The target is a YopX protein domain-containing protein, with this sequence: MIPKFRYWSNALQKVADVIAINFIKNEVTILPESTGYIVPLNEEYLMQSTGLFDKNGTEIFEGDIIKMRFPMDRRFIGRFKVIKDPVSPRIGLLDESLTTEVYDLYNYMPDYYEVAGNVFEEVVG

The binder is a nanobody (VHH), which starts from this sequence: QVQLVESGGGLVQVGGSLRLSCVVSGSVLKSYVMGWYRQAPGKRREMVADINSNGITKYAGSVKGRFTISRDNAKKTSYLQMNNVKPEDTGVYYCRLLQIRYYWGQGTQVTVSS

The predicted pose of the binder on its target:
């Protein structure tokens, strides 16, 4: 599987698909609409696909916010930030409103969750 | 680039107190978790305390009641107040930041002497 990425464009205030990464020049090519843009790579804005999909077939990326409705345990009803562990295949879920605990997304069937947004696209007051 | 810088480590006598600080430089999200982890000689790194942006905390059982984690969001800083320290508290203390991935500081040594 070829890795897939998205990138937060601070200039455009928009999450965009990545179509190229140039590690020698430390640049990324993003595709916010139909025209590619080359920008300096900021690794903090780069979000990798988890390889997992929600109940609607939407691919899940690092930094996505998923809405979970797991009826057997109220701890898993709400909105969760998707976290990727760099040293394991584990995909973490964090509801910072309620806890500091990171839960494993693999414990839940896709039927119970869907992508609802991304941390970079949250409204700032 | 996100970087974490710990400070405040050093030598402390049994029963004494020490305050560790960790400053985040670079961009942070609106919500993030800060934490302190430690590694004693010959042991695995273990969680000491975590605090989220809403002030919700979690502590390891071995430090509960003795250590207090706090944060100053304006300064992007977390603090670990270590009271009534014991020899088993000796180790390297690492600051951890959790946004959409984990970030670690370089660590600060704490040595508890009798």
């Amino acid at each position: 599987m070829i890795p897939k990425f998205r990138y937060w464009s601070n200039a455009l205030q928009k999450v965009a698909d990545v179509i190229a990464i140039n590690f020698i020049k430390n640049e990324v090519t993003i595709l916010p609409e139909s025209t590619g843009y080359i920008v300096p790579l900021n690794e903090e804005y780069l979000m990798q696909s988890t390889g997992l999909f929600d109940k609607n077939g939407t691919e899940i990326f690092e930094g996505d916010i998923i809405k979970m409705r797991f009826p057997m345990d109220r701890r898993f009803i709400g909105r969760f930030k998707v976290i990727k562990d760099p040293v394991s295949p584990r995909i973490g879920l964090l509801d910072e409103s309620l806890t500091t605990e990171v839960y494993d997304l693999y414990n839940y069937m896709p039927d119970y969750y869907e992508v609802a947004g991304n941390v970079f696209e949250e409204v700032v007051g | 680039q996100v970087q974490l810088v710990e400070s405040g480590g050093g030598l402390v006598q049994v029963g004494g107190s020490l305050r560790l600080s960790c400053v985040v430089s670079g961009s942070v999200l609106k919500s993030y978790v800060m934490g302190w982890y430690r590694q004693a000689p010959g042991k695995r790194r273990e969680m000491v305390a975590d605090i989220n942006s809403n002030g919700i905390t979690k502590y390891a059982g071995s430090v509960k009641g003795r250590f207090t984690i706090s944060r100053d969001n304006a300064k992007k800083t977390s603090y670990l107040q270590m009271n009534n320290v014991k020899p088993e508290d000796t180790g390297v203390y690492y600051c951890r930041l959790l946004q959409i991935r984990y970030y670690w500081g370089q660590g600060t040594q704490v040595t508890v002497s009798s």

Residues are numbered sequentially along each chain, not by an antibody scheme. The site on the target includes an acidic helix around Glu44, strand residues Gly63 and Lys81 to Ile83 with neighbouring Glu62 and Lys84, a loop from Glu96 to Val102, and the hydrophobic pair Val119 and Phe120. The binder's CDR1 reaches both that pair and Glu96, CDR2 lies against the Glu96 loop, and CDR3 spans the strands and helix. All structures and binding effects described here are computed, not measured. Each mutant is compared with its parent, the best design so far.

Swap in V33P+I100G and the binder ends up far weaker in the prediction. In the parent, Val33 rests against target Glu96 and Thr100, while Ile100 sits on target Gly63 and pairs its backbone with Lys84. The mutant cannot be placed reliably, so neither mutation can be singled out. The parent stays.

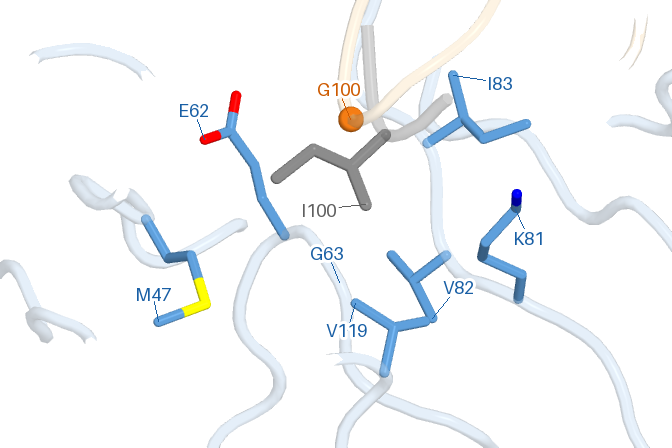
I100G is overlaid on the parent's pose near target Glu62, Gly63 and Ile83, with the old side chain gray, the new one orange and target residues blue. In every panel, a dashed line is a polar contact in that particular model; the description keeps to bonds found in a majority of the models.

The binder is changed by N52T+N54Y, and what follows is enhanced predicted binding. Thr52 keeps the hydrogen bond to the target's Glu96 backbone, gives up the one to Thr99, and adds packing on Glu96. Tyr54 lies against target Glu96 and Ser97, which asparagine only grazed, so the broad ring plausibly covers this loop better. This mutant becomes the parent.

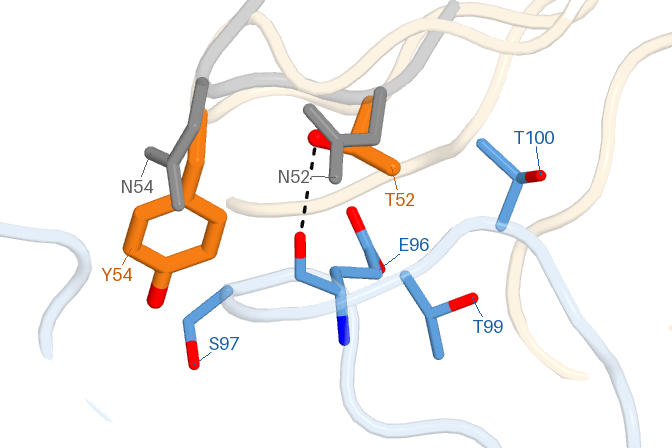
N52T+N54Y is shown beside target Glu96, Ser97, Thr99 and Thr100.

Following T52V+I56Y+Y102K, the binder is expected to hold the target far less tightly. Valine lacks the hydroxyl that Thr52 can offer the target's Glu96 backbone. The other mutations replace Ile56, which touches target Leu98 and Thr99, and Tyr102, which touches target Ile83 and Asp85. No dependable pose emerges to show which matters most.

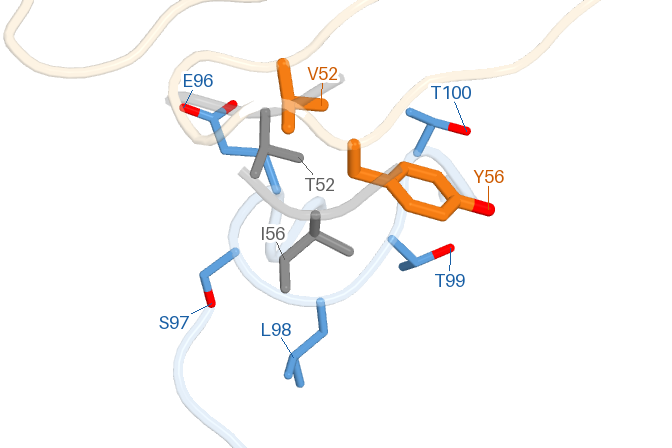
T52V and I56Y are shown along the target loop from Glu96 to Thr100.

Swap in S53R+K58A+R101S and the modelled binder ends up weaker. Arg53 makes little contact, like the serine before it, and Ala58 settles against target Thr100, which lysine only brushed. The clearest loss is at binder position 101, where serine gives up arginine's salt bridge to target Glu62 and its hydrogen bond to the Leu46 backbone. That is the likeliest cause, though it is not isolated.

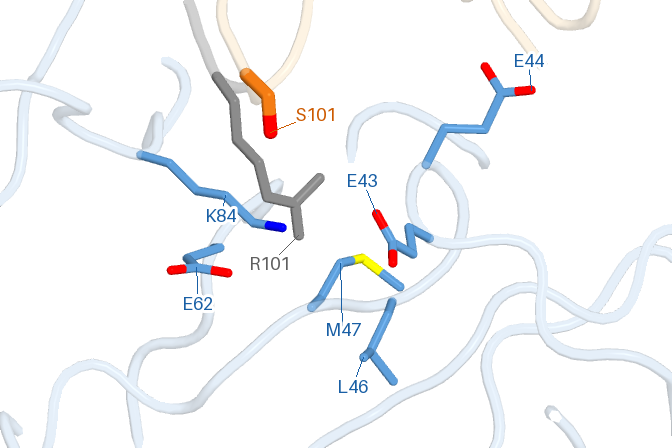
R101S is shown among target Glu44, Leu46, Glu62 and Lys84.

The binder is changed by V33G alone, and predicted binding is severely impaired. Without a side chain, the position hardly reaches target Glu96. The binder's Ser31 and Gln99 also lose backbone hydrogen bonds to target Lys81, which suggests that valine helps seat the surrounding loops as well as making its own contact.

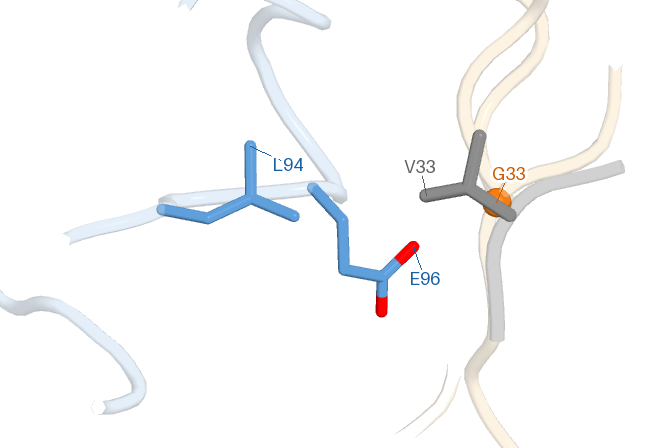
V33G is shown next to target Leu94 and Glu96.

Following V33I+Y102S, the binder is predicted to bind less tightly. Ile33 trades valine's contact with target Glu96 for Leu94 and Thr100. Ser102 loses the tyrosine's packing against target Ile83 and Asp85 and only skims Pro86. Either the shifted contact or the missing ring could be responsible.

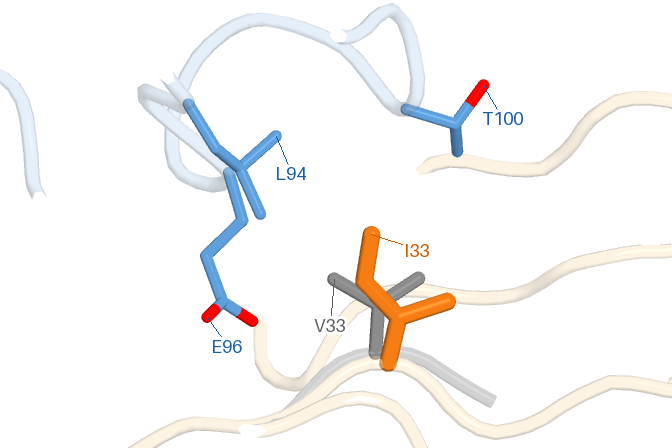
V33I is shown with target Leu94, Glu96 and Thr100.

Swap in T52H+K58N+I100E and the result is a much weaker predicted binder. It has no trustworthy pose, so any explanation rests on the parent. There, Ile100 lies against target Glu62 and Gly63, where a glutamate would probably be repelled. Histidine may also be too bulky for Thr52's place by target Glu96, while Lys58 has little contact to lose.

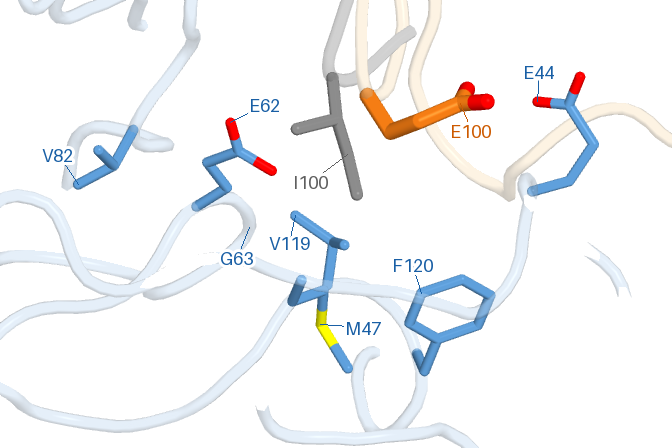
I100E is overlaid on the parent's pose near target Glu62, Gly63 and Val119.

The binder is changed by R101P, and what follows is impaired binding in the model. Proline touches target Glu44 but forms neither the salt bridge to Glu62 nor the hydrogen bond to Leu46. The binder's neighbouring Gln99 and Ile100 also lose their backbone bonds to target Lys81 and Lys84, so proline seems to disturb the loop as well as remove its charge.

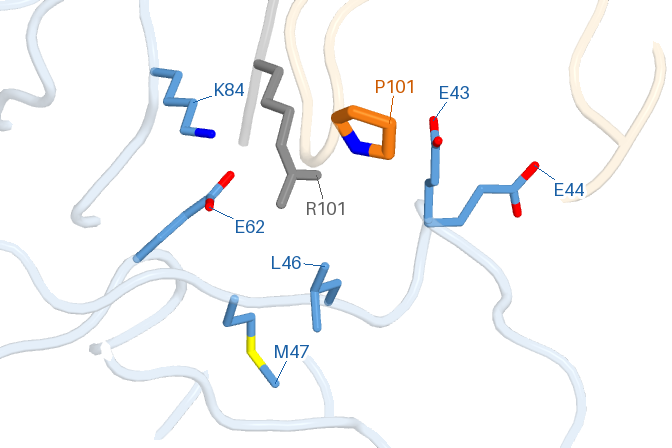
R101P is shown among target Glu44, Leu46, Glu62 and Lys84.

Following Y54A+Y103F, the computed hold on the target is looser. Ala54 scarcely reaches target Glu96 and Ser97, which the tyrosine covered. Phe103 still leans on target Glu44 but has no hydroxyl to hydrogen-bond with it. Each mutation removes an interaction, and they may share the cost.

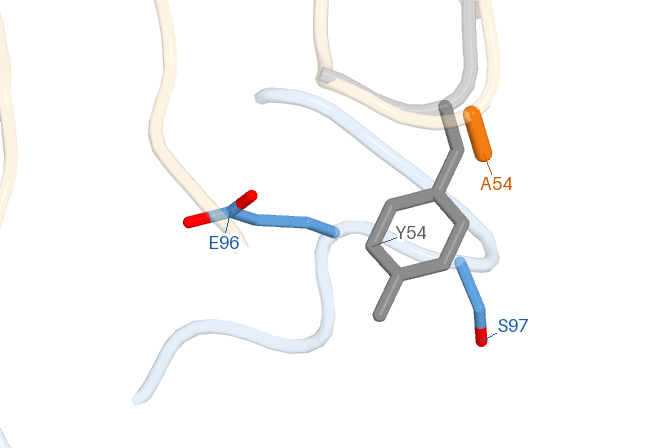
Y54A is shown beside target Glu96 and Ser97.

Swap in V33I+T52N+Q99S and predicted affinity ends up lower. Ile33 adds contacts with target Leu94 and Thr100. Asn52 keeps the bond to the target's Glu96 backbone but stops packing against that residue, and Ser99 preserves the backbone bond to target Lys81. Some packing is lost elsewhere, but these mixed changes do not clearly explain the result.

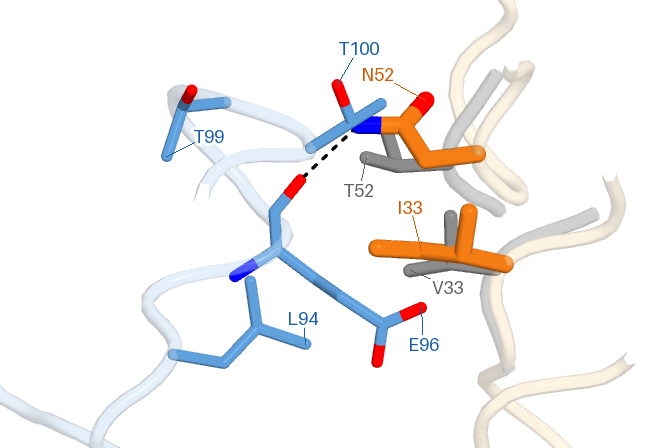
V33I and T52N are shown with target Leu94, Glu96, Thr99 and Thr100.

The binder is changed by T57Y+L98Y+Y102W, and modelled binding suffers. Position 57 remains peripheral. Tyr98 keeps leucine's contact with target Ile83 and adds Leu94 and Val102, while Trp102 leaves target Ile83 and Asp85 for Pro86. The binder's Ser31 also loses its backbone bond to target Lys81. Larger rings may reach more surface here while fitting it less well.

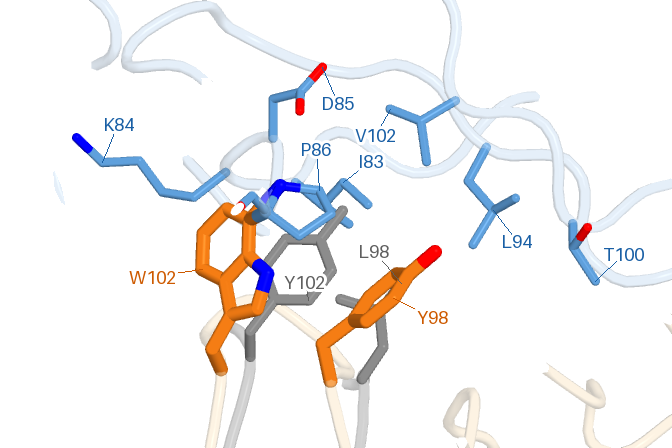
L98Y and Y102W are shown near target Ile83, Asp85, Pro86 and Leu94.

Following Y32K+I100D, the binder is expected to bind far less tightly. Its position on the target is unresolved. The parent's Tyr32 makes only glancing contact with target Lys81 and Glu96, whereas Ile100 lies against Glu62. As with I100E, repulsion between acids is a reasonable inference, although Lys32 may contribute.

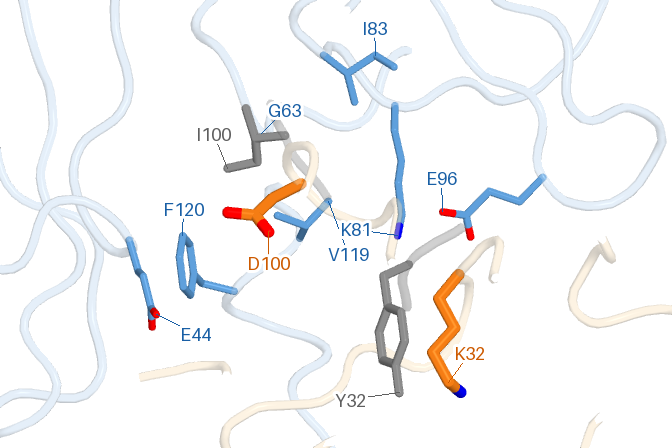
Y32K+I100D is shown with target Gly63, Lys81, Ile83 and Glu96.

Swap in Y32G and the binder ends up stronger in the prediction. In place of the marginal tyrosine contact, Gly32 makes a backbone hydrogen bond to target Glu96. The binder's Ser53 also bonds to Glu96, and its Val28 gains packing on target Tyr45 and Phe120, although its Ser31 loses bonds to Lys81 and Glu96. Removing the ring probably lets CDR1 settle differently. This mutant becomes the parent.

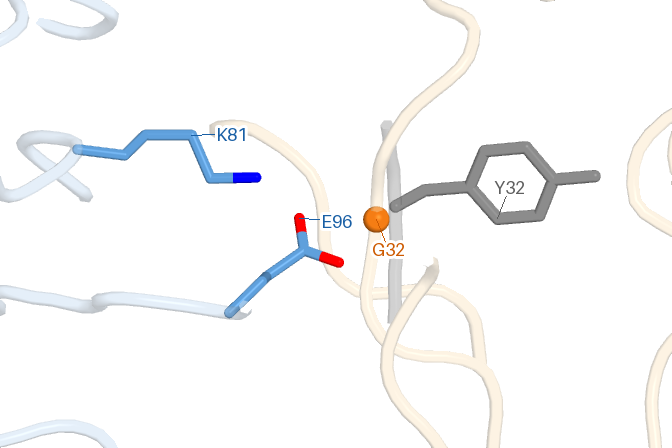
Y32G is shown with target Lys81 and Glu96.

The binder is changed by L29Y+T52S+I100T, and computed binding is enhanced. Tyr29 loses leucine's packing on target Val119 and Phe120, and Ser52 holds target Glu96 but no longer packs on the target's Thr100. The binder's new Thr100 keeps isoleucine's contact with target Gly63, adds packing and a hydrogen bond with Glu62, and regains the backbone pairing with Lys84. It looks like the main gain, though it is not tested alone. All three mutations carry forward.

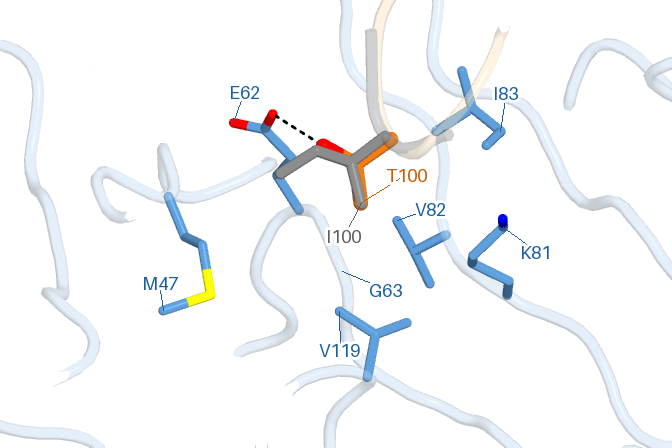
I100T is shown near target Glu62, Gly63 and Ile83.

Following V33L+Y102L, predicted binding is far weaker. Leu33 keeps contact with target Thr100 but loses Glu96, and Leu102 touches target Pro86 where tyrosine touched Asp85. The binder's Thr100 also loses its hold on target Glu62, suggesting that the disturbance spreads beyond the mutated positions.

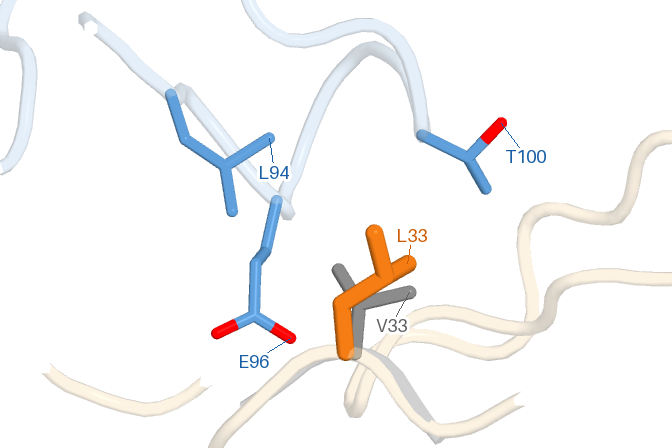
V33L is shown with target Leu94, Glu96 and Thr100.

Swap in S27Q+T100I and the modelled binder ends up weaker. Ser27 hardly meets the target, whereas Gln27 bonds to target Asn10 and touches Tyr45. Ile100 gains hydrophobic contacts with target Met47, Val119 and Phe120 but loses the hydrogen bond and packing with Glu62. That polar interaction may be worth more than the added contacts.

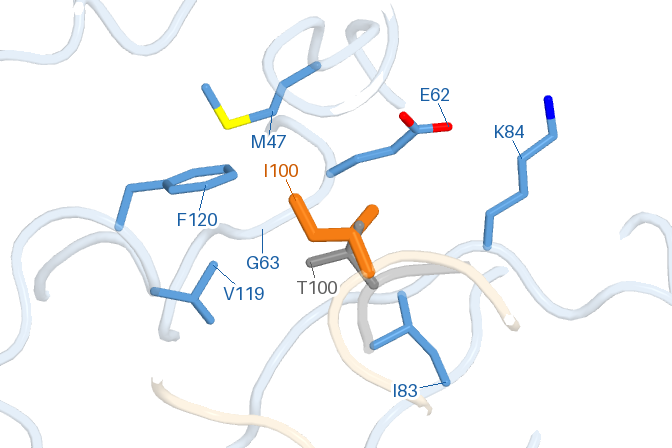
T100I is shown among target Met47, Glu62, Gly63, Val119 and Phe120.

The binder is changed by Y54N+T100I, and what follows is a large drop in predicted binding. Both mutations restore starting residues. Asn54 gives up the ring's coverage of target Glu96 and Ser97, and Ile100 again loses target Glu62 while keeping the backbone bond to Lys84. This agrees with the earlier signs that the binder's Tyr54 and Thr100 are both useful.

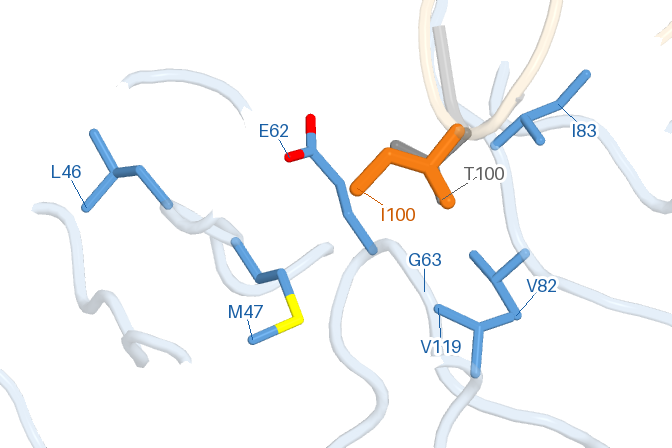
T100I is shown near target Glu62, Gly63 and Val119.

Following Y29L+S31T, the binder is predicted to bind more tightly. Leu29 recovers the packing on target Val119 and Phe120 that tyrosine lacked, and the binder's Tyr103 regains its hydrogen bond and packing with target Glu44. Thr31, like serine, only grazes target Lys81 and Glu96. Leucine is therefore the likelier cause, which suggests that L29Y was a liability carried along by its companions. Both mutations are kept.

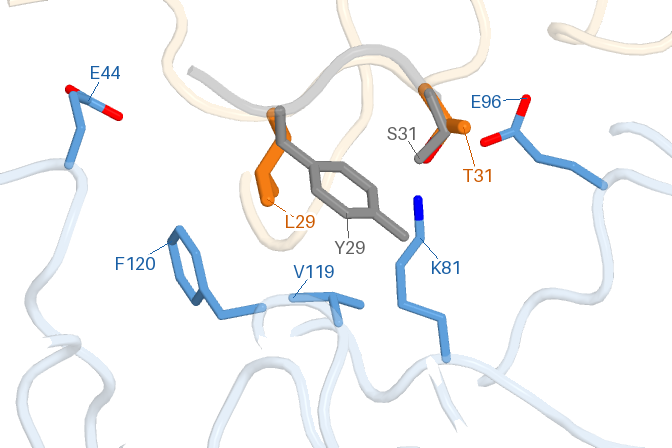
Y29L+S31T is shown with target Glu44, Lys81, Glu96, Val119 and Phe120.

This last mutant is the best design overall. It differs from the start by S31T+Y32G+N52S+N54Y+I100T, has a confidently modelled interface, and is predicted to bind far better. Its sequence is: QVQLVESGGGLVQVGGSLRLSCVVSGSVLKTGVMGWYRQAPGKRREMVADISSYGITKYAGSVKGRFTISRDNAKKTSYLQMNNVKPEDTGVYYCRLLQTRYYWGQGTQVTVSS

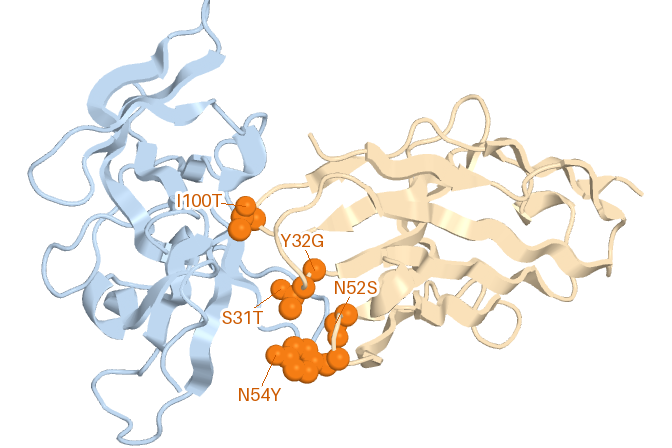
The whole final complex is shown with the target pale blue, the binder pale orange and the side chains that differ from the start as orange spheres.

Against this target, the predictions favor a CDR3 that complements the acidic surface and keeps its backbone bonds to target Lys81 and Lys84. Threonine at binder position 100 hydrogen-bonds to target Glu62, arginine at 101 forms salt bridges with Glu44 and Glu62, and tyrosines at 102 and 103 meet Asp85 and Glu44, respectively. The binder's Leu98 covers target Ile83 and Leu94.

Around target Glu96, they favor compact binder residues and one well-placed ring: glycine at 32, valine at 33, a small hydroxyl side chain at 52, serine at 53 and tyrosine at 54. The target's Val119 and Phe120 appear best served by aliphatic side chains, with the binder's Leu29 on both and Val28 alongside.

The predictions argue against glycine at binder position 33 and proline at 101, each tested alone. Less directly, from combined mutations, they also disfavor proline or larger side chains at 33, an acid or glycine at 100, tyrosine at 29, and replacing the tyrosines at 54 and 102.